# Side-chain recognition between a minibinder and replication protein A 14 kDa subunit

The target is the replication protein A 14 kDa subunit.

Target sequence: MEDIMQLPKARVNASMLPQYIDRPVCFVGKLEKIHPTGKMFILSDGEGKNGTIELMEPLDEEISGIVEVVGKVTAKATVLCASYTLFKEDTNRFDLELYNEAVKIINELPQFFPVGLPQHE

Starting binder sequence: NNMSPDEYEKEQLKKMHMKQQLILYKKLWKRLGDKYSPEEISEVVIKVFKDAADEKFISMLDRAVEEAKAQ

In silico complex, binder last:
């Protein structure tokens, strides 16, 4: 498996996933559902749209709140998770709607924010 | 130009990142400044770029916020 943590990653929301197939991304959302197998979970973005996160191994901990996922977009426009981070103490203070607007601005202005890394290409 | 090539390149990247963060901040403020505080907007910009805790950078954001409020 590639070490995706070393690659440039685009910050995306759910609507952008079909445009990023086979590319490394960073997806942030609020946990909505965990599949009973523990190998899939659903995050809703700041627009209320769902992104599906796939795991190679079942979750080995309880997760809740806002989750940041680094992974690679699959052909099904899901995210195959390489790593995730839970926003513990700041979950109620982190505003997904505001974050989503930042993601939209970055993707609307590729001349200032090159794809692959927000600042580096 | 007493910097090594590596030091020069790192400094140019810092300047570019600061400009990008300021652009993002100003556009967020323009779109959502009536709904969010300057602090809330700054926190999102910092999160997106993840290493903007530098006091100099935060001071630049504060000035941009005051500029926007003066309009």
């Amino acid at each position: 498996m590639e070490d995706i943590m070393q690659l440039p990653k685009a910050r995306v929301n759910a609507s952008m996933l079909p445009q990023y197939i086979d590319r490394p991304v960073c997806f942030v959302g609020k946990l909505e559902k965990i599949h009973p197998t523990g190998k899939m979970f659903i995050l809703s973005d700041g627009e209320g749209k769902n992104g599906t996160i796939e795991l190679m191994e079942p979750l080995d901990e309880e997760i809740s709140g806002i989750v940041e996922v680094v992974g690679k977009v699959t052909a099904k426009a899901t995210v195959l998770c390489a790593s995730y981070t839970l926003f513990k103490e700041d979950t109620n203070r982190f505003d997904l709607e505001l974050y989503n607007e930042a993601v939209k601005i970055i993707n609307e202005l590729p001349q200032f924010f090159p794809v692959g890394l927000p600042q580096h290409e | 130009n007493n910097m090594s090539p590596d030091e020069y390149e790192k400094e140019q990247l810092k300047k570019m990142h600061m400009k990008q963060q300021l652009i993002l901040y100003k556009k967020l403020w323009k779109r959502l400044g009536d709904k969010y505080s300057p602090e809330e907007i700054s926190e999102v910009v910092i999160k997106v770029f993840k290493d903007a805790a530098d006091e100099k950078f935060i001071s630049m954001l504060d000035r941009a916020v005051e500029e926007a409020k003066a309009q």

Every structure here is a prediction, and every effect on binding comes from a computed interface score rather than from an experiment.

## Helix 1 and the target surface around I105

The first mutant carries K27L, in helix 1 of the binder. In the starting design, which serves as the reference until a mutant surpasses it, K27 lies against target I105 and L109. Predicted binding is essentially unchanged, and the mutation is not kept. Leucine retains I105 but no longer reaches L109, which suggests that neither that contact nor the positive charge contributes much.

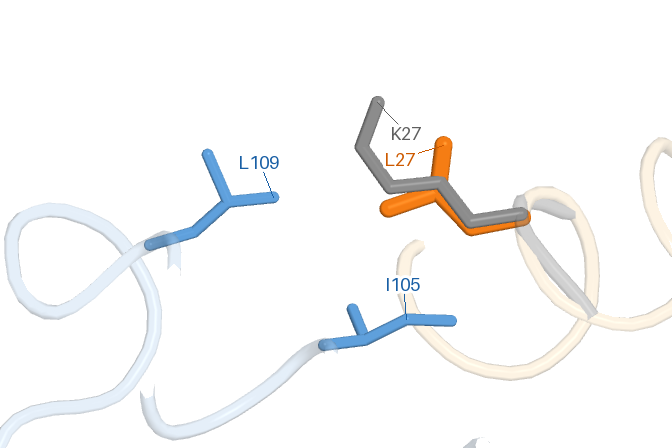
K27L beside target I105 and L109, with the old side chain in gray, the new one in orange and target residues in blue. Each close-up shows one of several predicted models, with close polar atoms joined by dashes; the text counts only contacts that most of the models share.

L28Y alters the next binder residue, a leucine that rests on E101, A102 and I105 of a target helix. This mutant is predicted to bind far more weakly than the reference. It cannot be placed reliably on the target, so its contacts are unknown. A plausible reason is that the helices approach too closely at the small target A102 to admit a tyrosine ring.

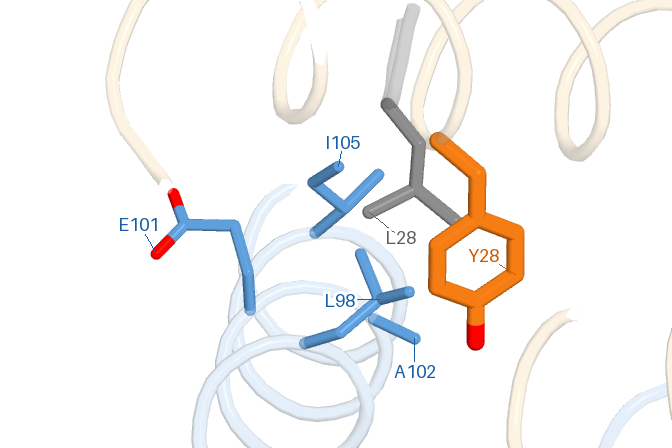
L28Y laid onto the reference pose, with target L98, E101, A102 and I105.

One helical turn earlier, L24E puts glutamate in place of a binder leucine that touches target A102, I105 and I106. By the score, the result is greatly inferior. No dependable model of the complex emerges, but the surrounding target side chains are nonpolar, and a carboxylate buried among them would probably give up its water without gaining a partner.

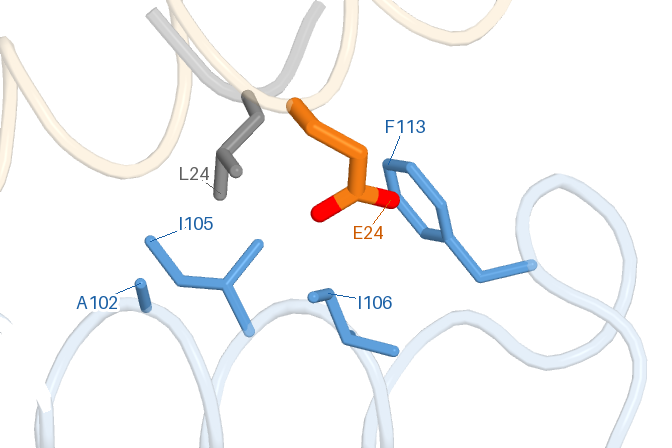
L24E superimposed on the reference pose, with target A102, I105, I106 and F113.

Binder Q20 forms a hydrogen bond to the backbone of target F112 and leans on F113. The mutant Q20M scores about level with the reference, so glutamine stays. Methionine preserves the contact with F113 and loses the hydrogen bond. Either that bond is worth little in competition with water, or nonpolar packing makes up for it.

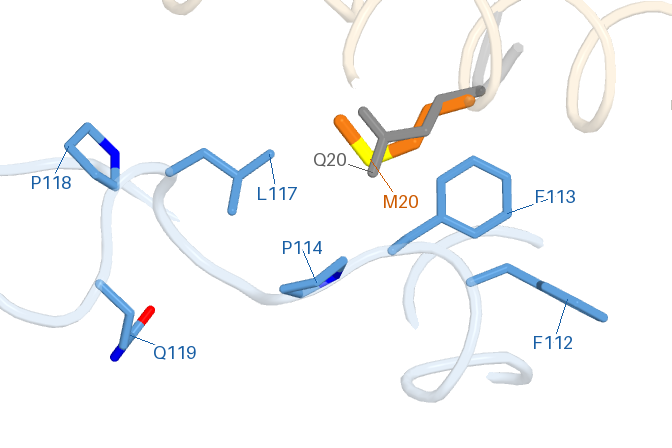
Q20M near target F112, F113 and P114.

L28V shortens the binder leucine that meets target E101, A102 and I105. Weaker binding is predicted. Valine still touches A102 and I105 but falls short of E101. Since the larger tyrosine also does poorly, this site seems to select for the size and shape of leucine, beyond simple hydrophobicity.

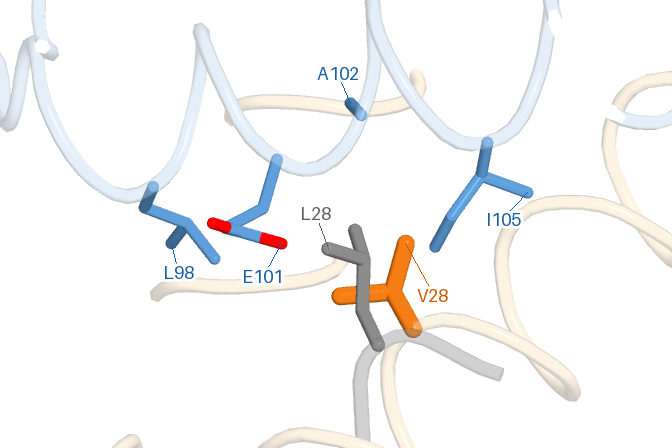
L28V facing target L98, E101, A102 and I105.

With L24F, an aromatic ring replaces the binder leucine seated on target A102, I105 and I106. The mutant is inferior by the score, and its bound arrangement is uncertain. Phenylalanine may be too broad and rigid for the space. Its nonpolar character could explain why it costs less than glutamate does at the same position.

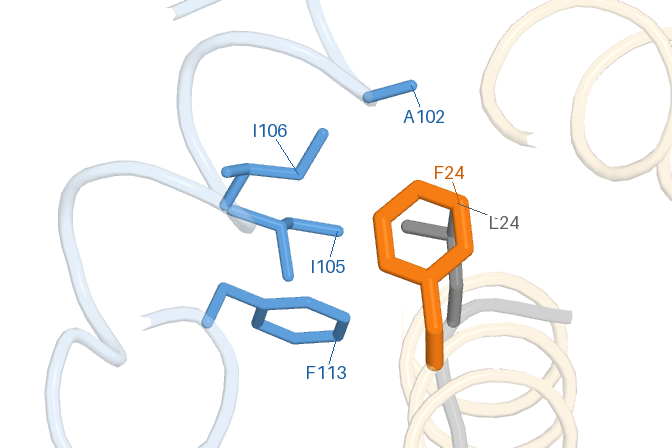
L24F with target A102, I105, I106 and F113.

L28T introduces a small polar side chain where the binder leucine contacts target E101, A102 and I105. It is predicted to bind more weakly, with no trustworthy placement from which to read contacts. Threonine shares the short reach and β-branching of valine, the latter generally unfavorable in a helix, and either feature may be responsible. Leucine remains at both 24 and 28.

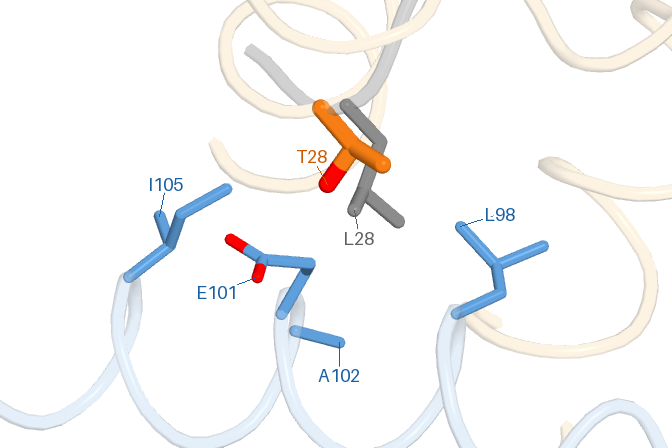
L28T with target L98, E101, A102 and I105.

The mutation I23K affects a binder isoleucine that lies on F112 and F113, in a target loop. The score hardly moves, and the starting design remains the reference. Lysine touches the same rings, although the binder shifts on the target. Its methylene groups probably stand in for isoleucine while the charged tip stays in water.

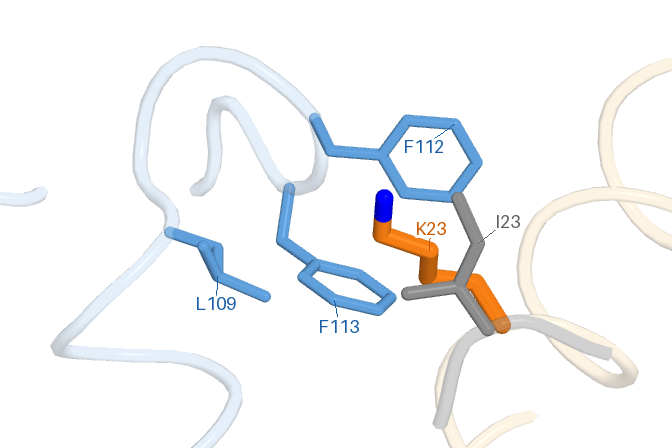
I23K beside target L109, F112 and F113.

## Helix 2 and the noncontacting positions of helix 1

In helix 2, binder K47 makes a salt bridge with target E68 and touches F87 and F94. The mutant K47F is predicted to bind far more tightly and becomes the reference. The ring keeps contact with E68, F87 and F94 and also reaches target V28 and Y99, apparently filling a largely aromatic pocket that lysine occupies only in part. Meanwhile binder K50 takes over the salt bridge to E68, though this brings it near the like charge of target R11. The gain probably reflects better nonpolar burial achieved without leaving the glutamate unpaired.

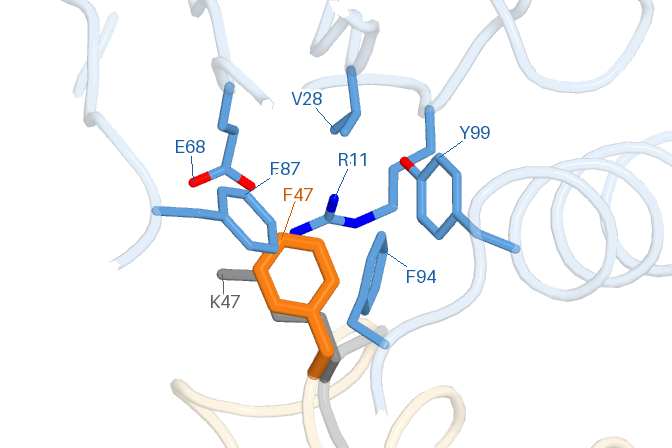
K47F among target R11, V28, E68, F87, F94 and Y99.

Q21A, made on the K47F background, trims a helix 1 glutamine that has no persistent contact with the target. The mutant is far superior by the score, and the reference now carries Q21A+K47F. Alanine makes no lasting contact either, while binder V48 loses touch with target R11 and binder F49 with target F113. The contacts therefore do not explain the gain. Alanine favors helices and might steady the binder or help its helices settle together, but this is conjecture.

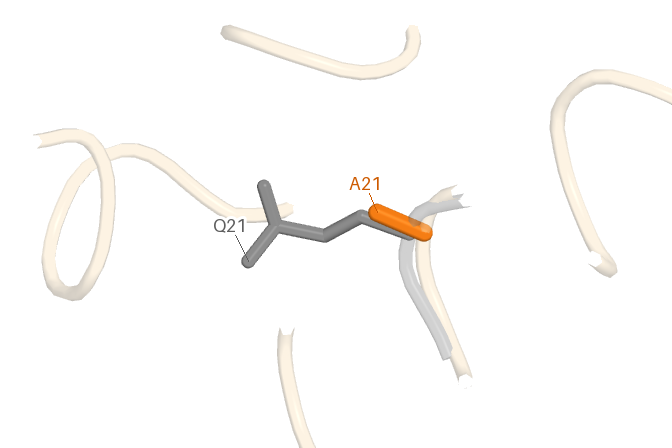
Q21A on the binder, with no target residue near enough to be drawn.

V44I adds a carbon to a helix 2 valine that sits against target L98 and Y99. Computed binding stays about the same, and valine is retained. Isoleucine extends to target F94, but binder R31 stops packing against target E101, and binder Y36 loses its hydrogen bond to target D95. The local gain may be offset by these distant losses.

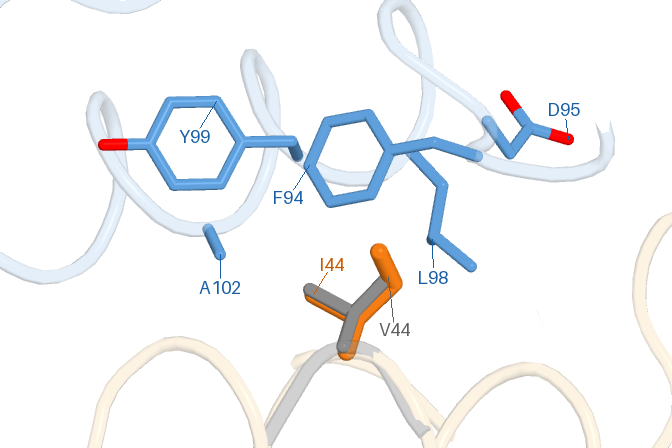
V44I with target F94, D95, L98, Y99 and A102.

Y25F removes the hydroxyl from a helix 1 tyrosine that does not consistently meet the target. The score does not separate this mutant from the reference, which stands. Phenylalanine likewise finds no regular partner, although binder V48 regains contact with target R11. The hydroxyl appears to have little bearing on the interface.

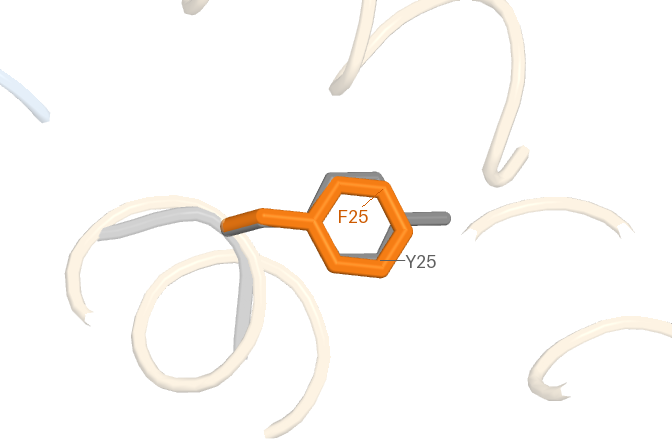
Y25F on the binder, with no target residue within drawing range.

Binder E40, in helix 2, only grazes target L98. Shortening it by E40D leaves predicted affinity much as it is, and the mutation is set aside. Aspartate brushes L98 just as lightly. The packing of binder R31 on target E101 and the hydrogen bond from binder Y36 to target D95 again disappear, here with nothing gained in return, which suggests that both are minor.

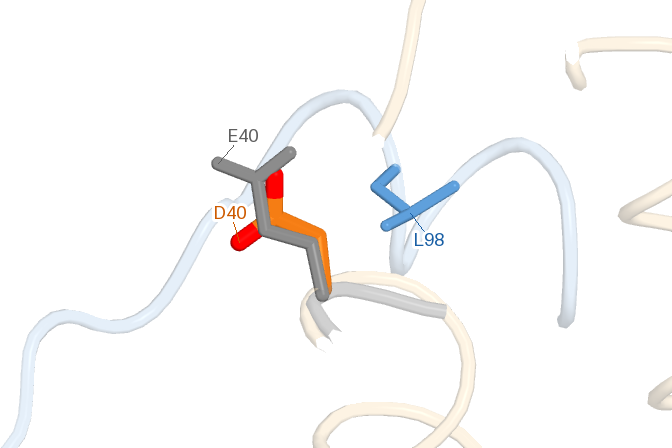
E40D next to target L98.

## The flanks of the hydrophobic surface

K27L is now made on the Q21A+K47F reference, where the binder lysine still lies along target I105 and L109. The outcome is neutral by the score, and lysine stays. Leucine touches only I105. Binder R31 loses its packing and salt bridge with target E101, binder Y36 loses its hydrogen bond to target D95, and binder E40 approaches the like charge of D95. These polar interactions seem able to rearrange at little cost.

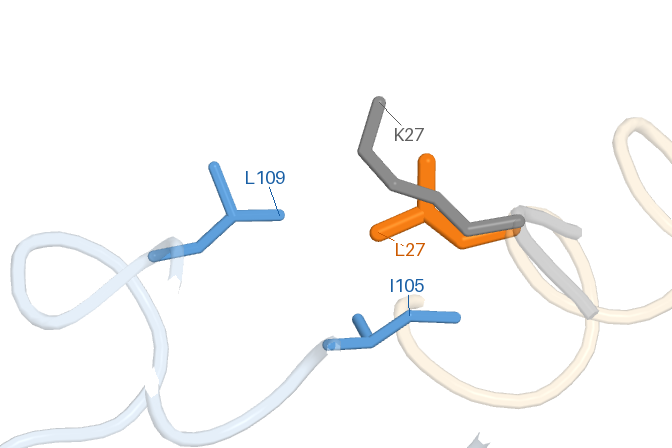
K27L on the Q21A+K47F background, with target I105 and L109.

K50R exchanges one cation for another in helix 2, where binder K50 pairs with target E68 close to target R11. The mutant is predicted to bind about as tightly as the reference and is not adopted. Arginine reproduces both the salt bridge and the nearness to R11, so the balance of attraction and repulsion probably changes little.

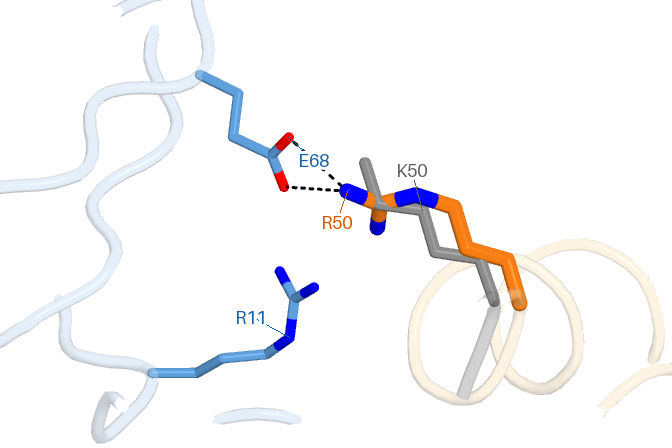
K50R with target R11 and E68.

In the loop between helices 1 and 2, binder Y36 contacts target D95 and L98 and hydrogen bonds to the aspartate. Y36F makes no appreciable difference to the score, so tyrosine is kept. The ring holds its contacts without the hydrogen bond, while binder L32 picks up target L98 and binder V48 picks up target R11. The hydroxyl appears dispensable, perhaps because water serves D95 equally well.

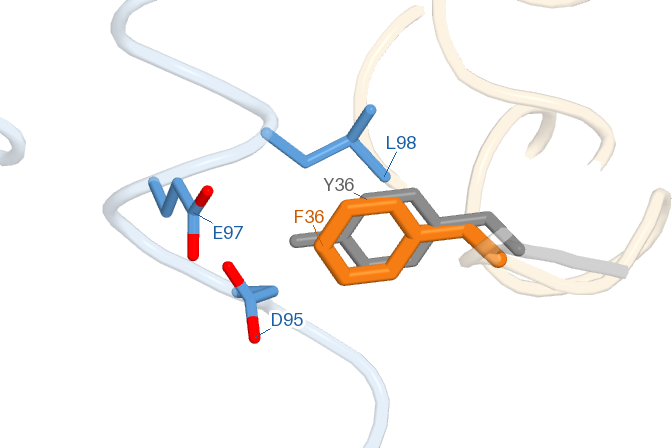
Y36F beside target D95, E97 and L98.

L13Q places a polar residue early in helix 1, at a leucine with no sustained target contact. Modelled binding is practically unaltered, and the reference is unchanged. Glutamine does not engage the target either, as expected if this position lies outside the interface.

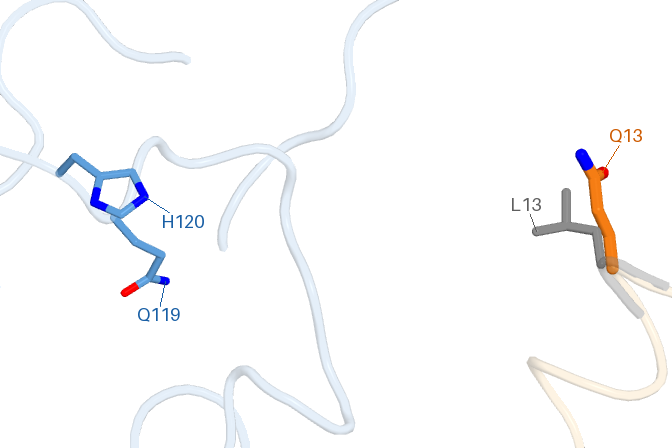
L13Q with target Q119 and H120.

Toward the other end of helix 1, L32F enlarges a binder leucine that touches target E101. The mutant scores on a par with the reference and is not carried forward. Phenylalanine still meets E101, and binder V48 recovers target R11. However, binder R31 gives up its packing and salt bridge with E101, and binder K35 its salt bridge with target E97. There seems to be room for a ring here, but no new surface for it to cover.

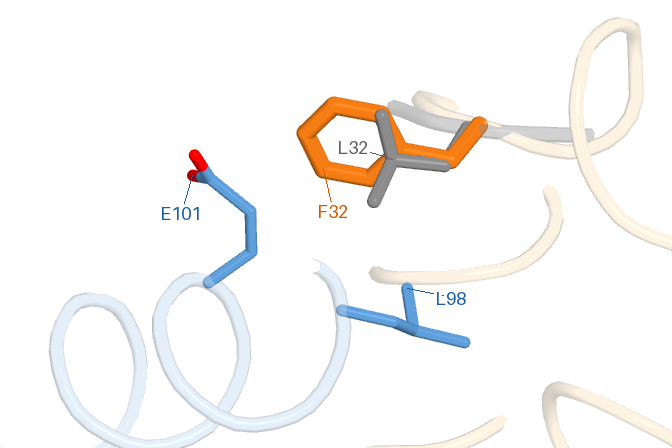
L32F near target L98 and E101.

V48I lengthens a helix 2 valine whose partner in the reference is target Y99. Predicted binding is neither clearly tighter nor clearly weaker, and valine remains. Isoleucine adds target R11 and I106 to that contact, while binder R31 no longer packs against target E101. As at binder position 44, the added contacts may be too glancing to matter.

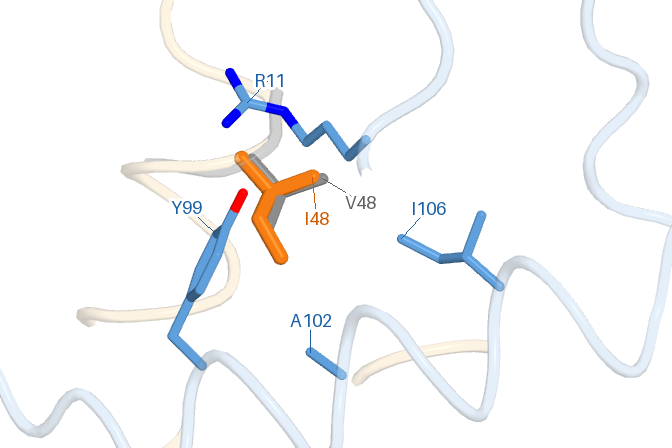
V48I among target R11, Y99, A102 and I106.

## The interface as a whole

The best design is Q21A+K47F. It is predicted to bind far more tightly than the starting design, and its interface is modelled with confidence.

Final binder sequence: NNMSPDEYEKEQLKKMHMKQALILYKKLWKRLGDKYSPEEISEVVIFVFKDAADEKFISMLDRAVEEAKAQ

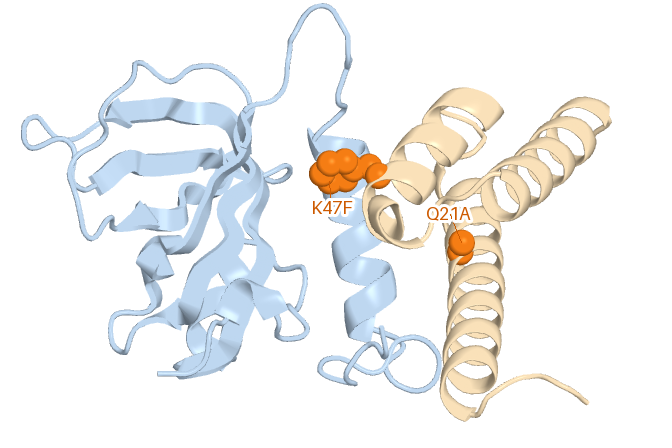
The final complex, with the target in pale blue, the binder in pale orange and the side chains changed by Q21A+K47F as orange spheres.

The predictions favor a binder that fits two nonpolar regions of this target. The helical surface around target A102, I105 and I106 is best matched by leucine at binder positions 24 and 28. The pocket lined by target V28, F87, F94 and Y99 prefers phenylalanine to lysine at binder position 47, with lysine or arginine at 50 available to pair with target E68. Alanine is strongly favored over glutamine at binder position 21, for reasons the contacts do not reveal.

The surrounding positions are more permissive. Valine and isoleucine serve about equally at binder positions 44 and 48, and the substitutions tested at 20, 23, 27, 32 and 36 are tolerated, even when a hydrogen bond or salt bridge is lost. What the predictions advise against is disturbing the binder's central leucines: a negative charge or an aromatic ring at 24, and a bulky ring or a short β-branched side chain at 28.